Q: The target is the ferredoxin subunit of 3-phenylpropionate/trans-cinnamate dioxygenase from Hyphomicrobiales.

Its sequence is: MTVQGEWVAACKTAALKPEEALRLDHRGRTFVVICSPEGEYFAIDGHCSHEKVHLADGIVDGDIIECPKHFGTFDYRTGESRALPACVDLRAYEVKLDGDTVFVKI

The starting minibinder is: SVEEYAREIRRALDIAIEYMKGHEEDPAARRLLEALRIYRDYLKHLVGYGASRAVLRKIARNTYKKLRRIIDEHGAEEYAKYANRFKELAEQ

The two are predicted to dock like this:
Amino acid sequence: MTVQGEWVAACKTAALKPEEALRLDHRGRTFVVICSPEGEYFAIDGHCSHEKVHLADGIVDGDIIECPKHFGTFDYRTGESRALPACVDLRAYEVKLDGDTVFVKI
Amino acid sequence: SVEEYAREIRRALDIAIEYMKGHEEDPAARRLLEALRIYRDYLKHLVGYGASRAVLRKIARNTYKKLRRIIDEHGAEEYAKYANRFKELAEQ
């Protein structure tokens, strides 16, 4: 049986400005929602390799988000771990803007 | 200068850390202390890497947001002035 993804309301656009990130929790899972410098919205898994540290607490700079504890970096458009330090790739999720609300397909 | 800005952020972190260490019986203060130590170490990393003022401003902003969230979750408004300092720094 295949479970279809569902659109989950993450935030209002006013709540997530360029180069900001916020935490989204849904049904026991956690995600980070990012606004790019260009004003586009993205979502990836919220934890990198440490359960106690959330990527929403890290810095968005250009096309990457950086873990505030290990300094590992990820391309937030794809979830791909960047060169150093080596980390496991994260899953990226489909995002849409409907009116002034950002939705993530989980 | 960038160095002066980094020193002001560092000073704000040190002041808040020392205060929370005196209140570790309070669960809110313990959570605030943990967050402050993470951002202190992160600031040290960024300064060592030659981070720009814009990047350092993001640290102040993120520190504020994290502390504010902890304060809200615990109803711990007595610590708000320590969070508010980072909001001020982020606006410079």

A: All structures and binding effects discussed here are computed predictions, with no experimental confirmation.

Q: The binder's I38, in helix 2, grazes target P68. What does I38N do?

A: It ranks worse than the start, which remains the current lead. No reliable pose emerges, so contacts cannot explain the drop.

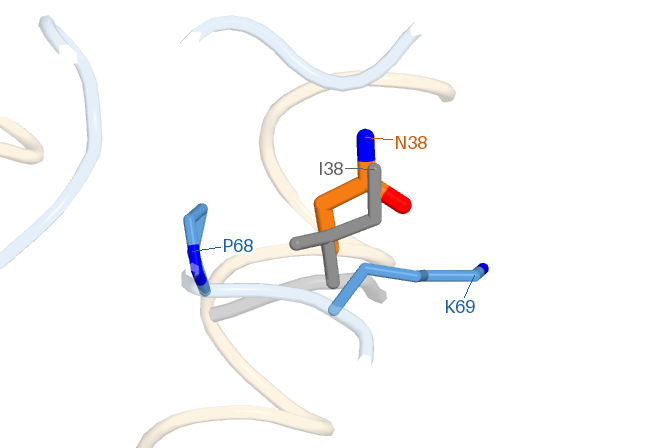
I38N near target P68 and K69, with the old side chain gray, the new one orange and target residues blue. Each close-up shows one of several predicted models, with close polar atoms joined by dashes; the text counts only contacts that most of the models share.

Q: Binder Y49, also in helix 2, has no consistent contact with the target. What about Y49R?

A: This variant is expected to be a much stronger binder and becomes the current lead. R49 forms a salt bridge with target E66, so the gain probably comes from giving that acid a positive partner.

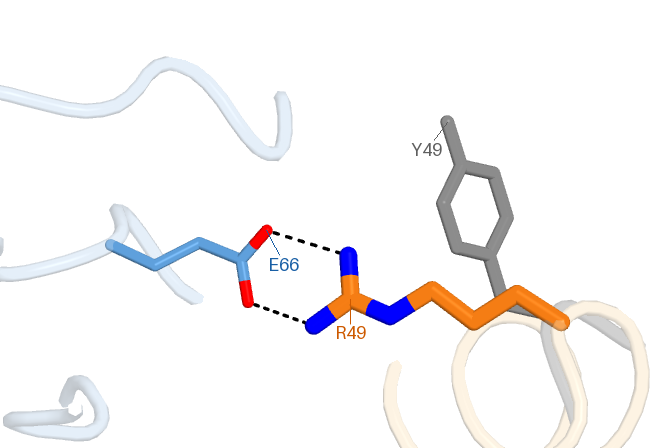
Y49R beside target E66.

Q: In helix 3, binder I59 rests against the target's own I59. How does I59R fare?

A: It ranks far worse than the current lead, and its placement on the target is uncertain. A charged group is presumably costly to bury against a hydrophobic side chain.

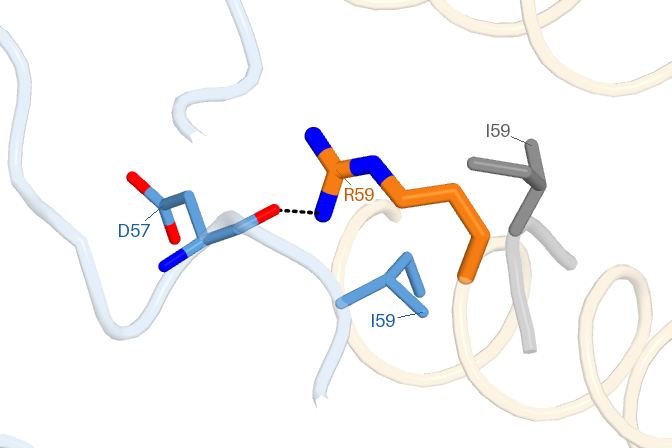
Binder I59R with target D57 and I59.

Q: Binder H45, in helix 2, leans on target F71. What happens with H45W?

A: The mutation is predicted to destabilize the complex greatly. W45 contacts target E66 and F71, but binder K58 loses its salt bridge to target D61. The larger ring may nudge the binder out of alignment.

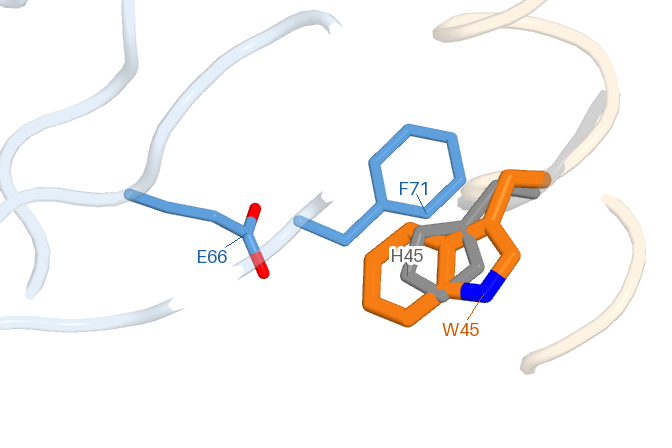
H45W alongside target E66 and F71.

Q: What about D41A with K58S? Binder D41, in helix 2, skims target F71. Binder K58, in helix 3, lies against target E19 and I59, forms salt bridges with E19 and D61, and hydrogen-bonds to the V60 backbone.

A: Together they are expected to reduce affinity sharply. A41 still skims target F71, while S58 keeps only a faint contact with target I59. Losing the lysine's network is the likely cause, though neither mutation is assessed alone.

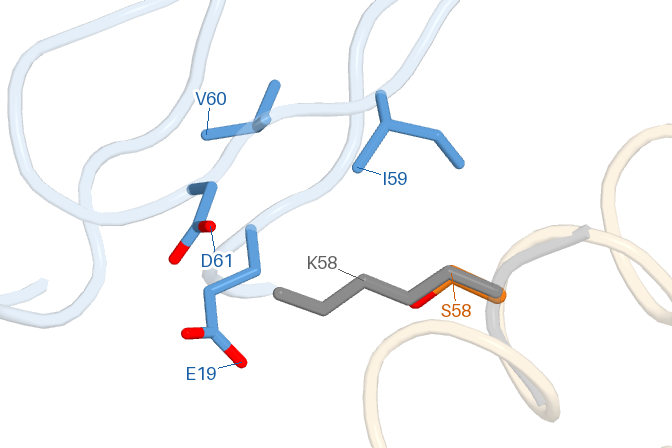
K58S among target E19, I59, V60 and D61.

Q: In the current lead, binder I38 sits against target P68. How does I38W compare?

A: It ranks far worse. The model settles on no dependable pose, so it is only an inference that tryptophan is too bulky here.

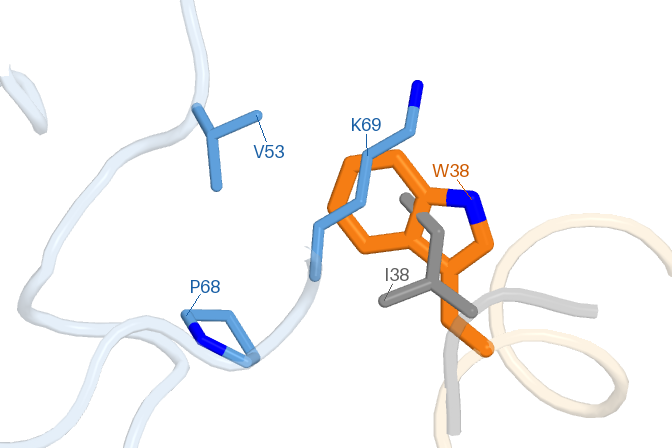
I38W with target V53, P68 and K69.

Q: Binder R49 pairs with target E66. What is the effect of R49V?

A: A weaker binder is expected, so arginine stays. V49 has no lasting target contact, and packing also fades between binder I38 and target P68, and between binder Y39 and target D57. The salt bridge may help seat all of helix 2.

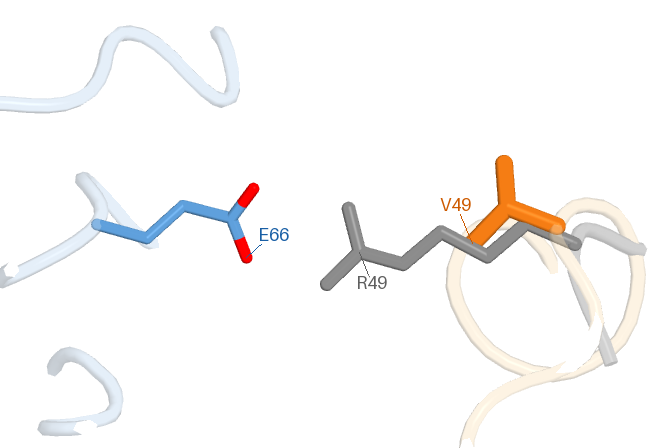
R49V near target E66.

Q: Binder Y39, in helix 2, packs against target D57 and hydrogen-bonds to its backbone. And Y39R?

A: It is predicted to destabilize the complex substantially, even though R39 keeps the packing and adds a salt bridge to D57. Binder N62 shifts a backbone contact from target D57 to A56, binder K66 stops packing against D57, and binder K65 picks up target A15 and E20. This rearrangement may cost more than the new charge pairs provide.

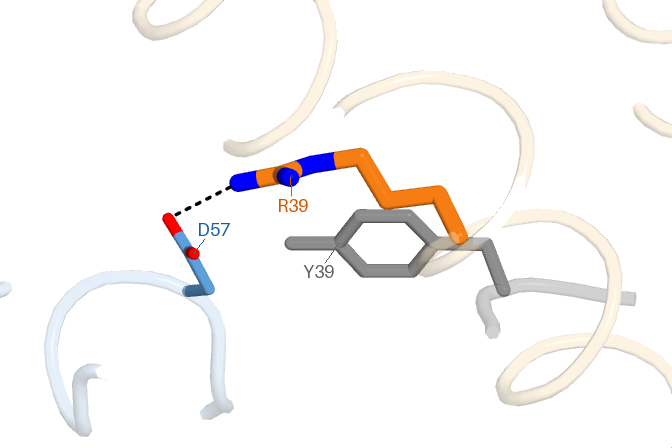
Y39R beside target D57.

Q: Binder N62, in helix 3, hydrogen-bonds to the backbone of target D57 and G58. What does N62V do?

A: It is expected to enhance affinity, and the variant becomes the current lead. V62 only brushes target D57, G58 and I59, and binder I59 loosens against target I59, so the contacts don't explain the gain. Valine may simply be easier to bury than an amide.

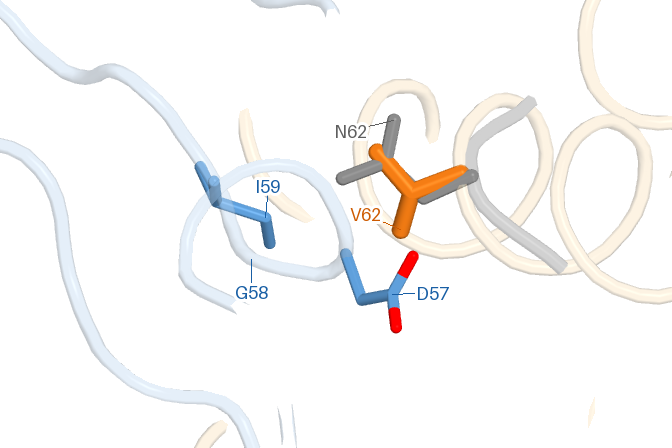
N62V with target D57, G58 and I59.

Q: Binder I38 still rests on target P68. How about I38T?

A: The ranking is essentially unchanged, and the current lead keeps isoleucine. T38 makes the same contact, suggesting that a similarly branched side chain is enough.

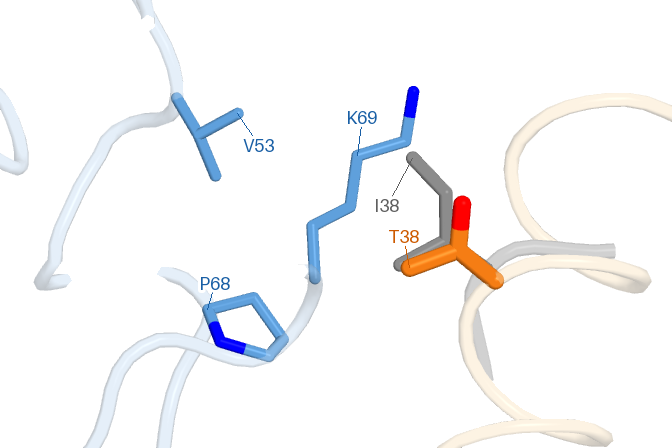
I38T near target V53, P68 and K69.

Q: Binder E34, in helix 2, has no regular partner on the target. What comes of E34Y?

A: Predicted affinity stays about level, so the mutation is not kept. Y34 hydrogen-bonds to target K69, but competition from water may leave that bond worth little.

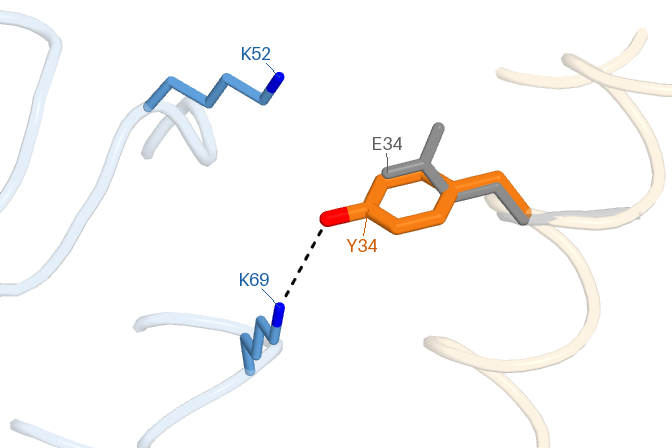
E34Y with target K52 and K69.

Q: What if binder R49, with its salt bridge to target E66, undergoes R49H?

A: That variant ranks worse. H49 makes no persistent target contact, probably because histidine is shorter and mostly uncharged.

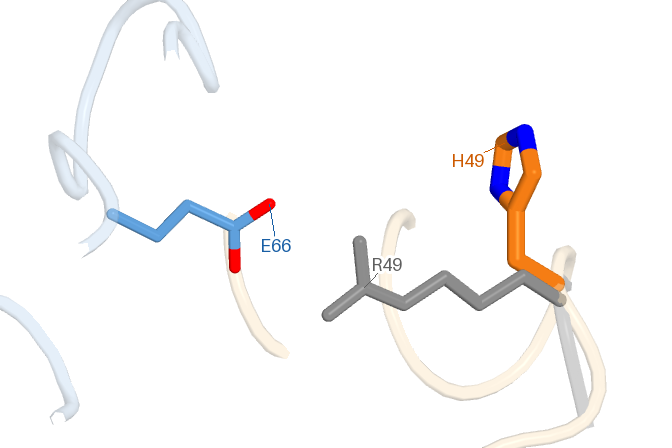
R49H beside target E66.

Q: In helix 3, binder R61 grazes target E20, and binder V62 lightly meets target D57, G58 and I59. How does R61L with V62N fare?

A: The pair is expected to reduce affinity. L61 still grazes E20, and N62 regains its backbone hydrogen bonds. Binder I59 packs against target I59 again and binder R69 pairs with target D25, but binder K58 loses its bridge to target D61. Undoing N62V plausibly contributes, while the share of R61L is unknown.

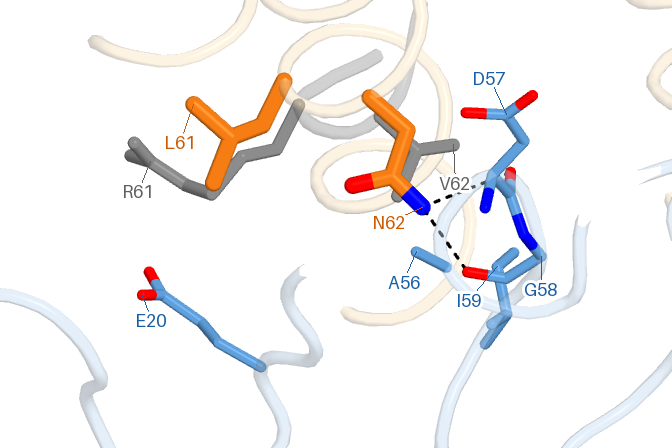
R61L and V62N with target E20, A56, D57, G58 and I59.

Q: Binder K66, in helix 3, lies against target D57 and forms a salt bridge with it. What about K66A?

A: This is expected to be a weaker binder. A66 scarcely reaches D57, so the lost charge pairing and packing probably account for the drop.

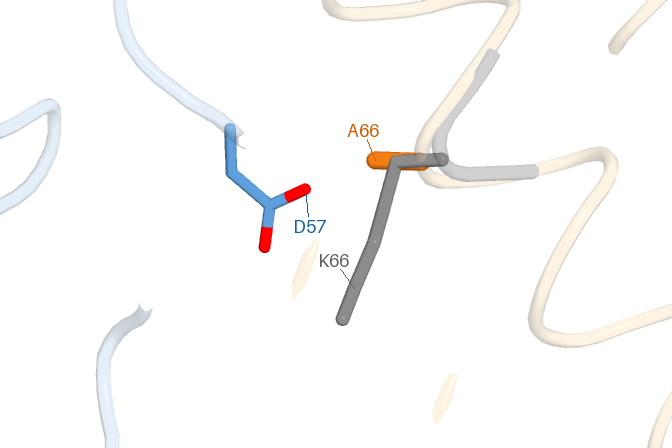
K66A near target D57.

Q: Binder Y42, in helix 2, nestles among target I59, E66, P68 and F71 and hydrogen-bonds to E66. What does Y42E do?

A: It ranks far worse and yields no trustworthy pose. Glutamate presumably cannot replace a ring in this largely hydrophobic patch, and target E66 may repel it.

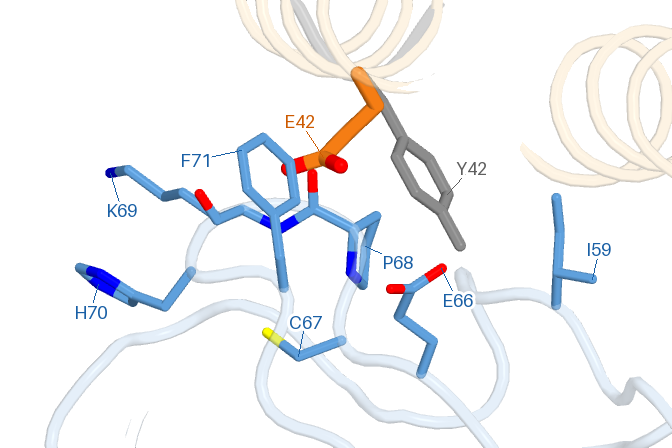
Y42E overlaid on the current lead's pose, with target residues including I59, E66, P68 and F71.

Q: Binder Y39 hydrogen-bonds to the target's D57 backbone, while binder V55, in helix 3, skims target I59 and D61. What about Y39W plus V55Y?

A: The combination is predicted to destabilize the complex strongly. W39 packs against D57 without the hydrogen bond. Y55 packs against target I59 and D61 and hydrogen-bonds to E66, and binder I59 sits closer against target I59. The lost bond or crowding could outweigh these gains, but the two mutations cannot be separated.

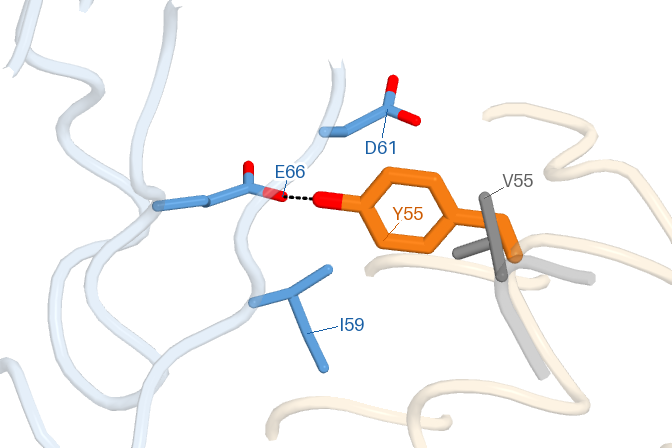
V55Y among target I59, D61 and E66.

Q: Binder R37, in helix 2, has no consistent target contact, and binder I59 only brushes target I59 in the current lead. How does R37E with I59L compare?

A: It ranks better and becomes the current lead. E37 likewise has no regular partner, L59 packs against target I59, and binder H45 gains a hydrogen bond to target E66. Leucine's shape may fit better, although R37E could also contribute.

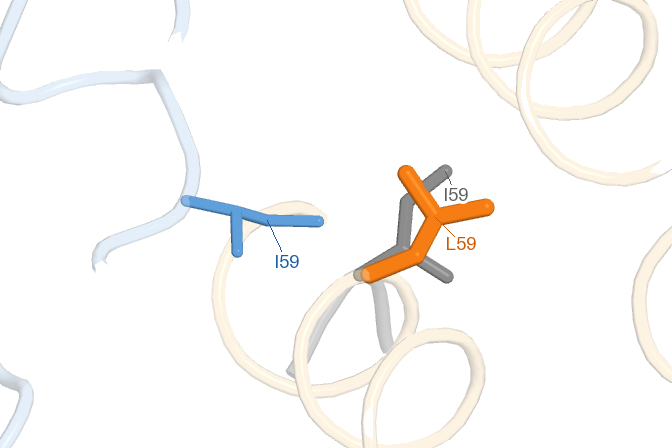
Binder I59L beside target I59.

Q: Binder R49 bridges to target E66, and binder K58 engages target E19, I59, V60 and D61. What happens with R49E and K58N together?

A: They are expected to reduce affinity greatly. E49 puts a negative charge near E66, and N58 retains only the packing against target I59. Both probably hurt on this acidic surface, in unknown proportions.

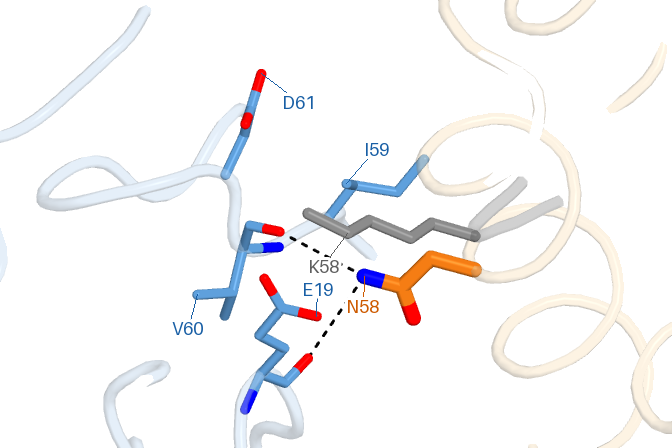
K58N with target E19, I59, V60 and D61.

Q: Which design ranks best overall?

A: The one carrying R37E, Y49R, I59L and N62V. It ranks far better than the start, and its interface is predicted with confidence.

Its sequence is: SVEEYAREIRRALDIAIEYMKGHEEDPAARRLLEALEIYRDYLKHLVGRGASRAVLRKLARVTYKKLRRIIDEHGAEEYAKYANRFKELAEQ

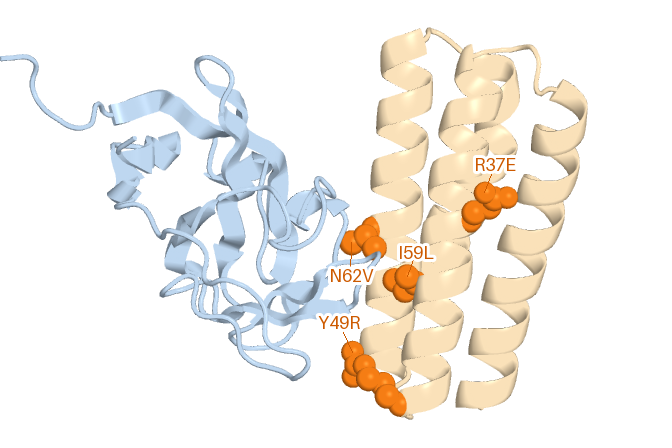
The final complex, with the target pale blue, the binder pale orange and side chains that differ from the start as orange spheres.

Q: What does this target want from a binder?

A: The predictions favor hydrophobic packing flanked by long, positive side chains. In the middle, the binder's aromatic Y42 covers target I59, P68 and F71, supported by H45, isoleucine or threonine at 38, and a nonpolar residue such as leucine at 59. Valine is preferred to asparagine at binder position 62.

Around that patch, binder R49 pairs with target E66, binder K58 with target E19 and D61, and binder K66 with target D57, whose backbone also hydrogen-bonds to binder Y39.

The predictions disfavor removing those positive charges, placing glutamate at binder position 42 or arginine at 39 or 59, and introducing tryptophan at 38 or 45. An added contact offers no assurance of better predicted affinity, especially when it disturbs existing ones.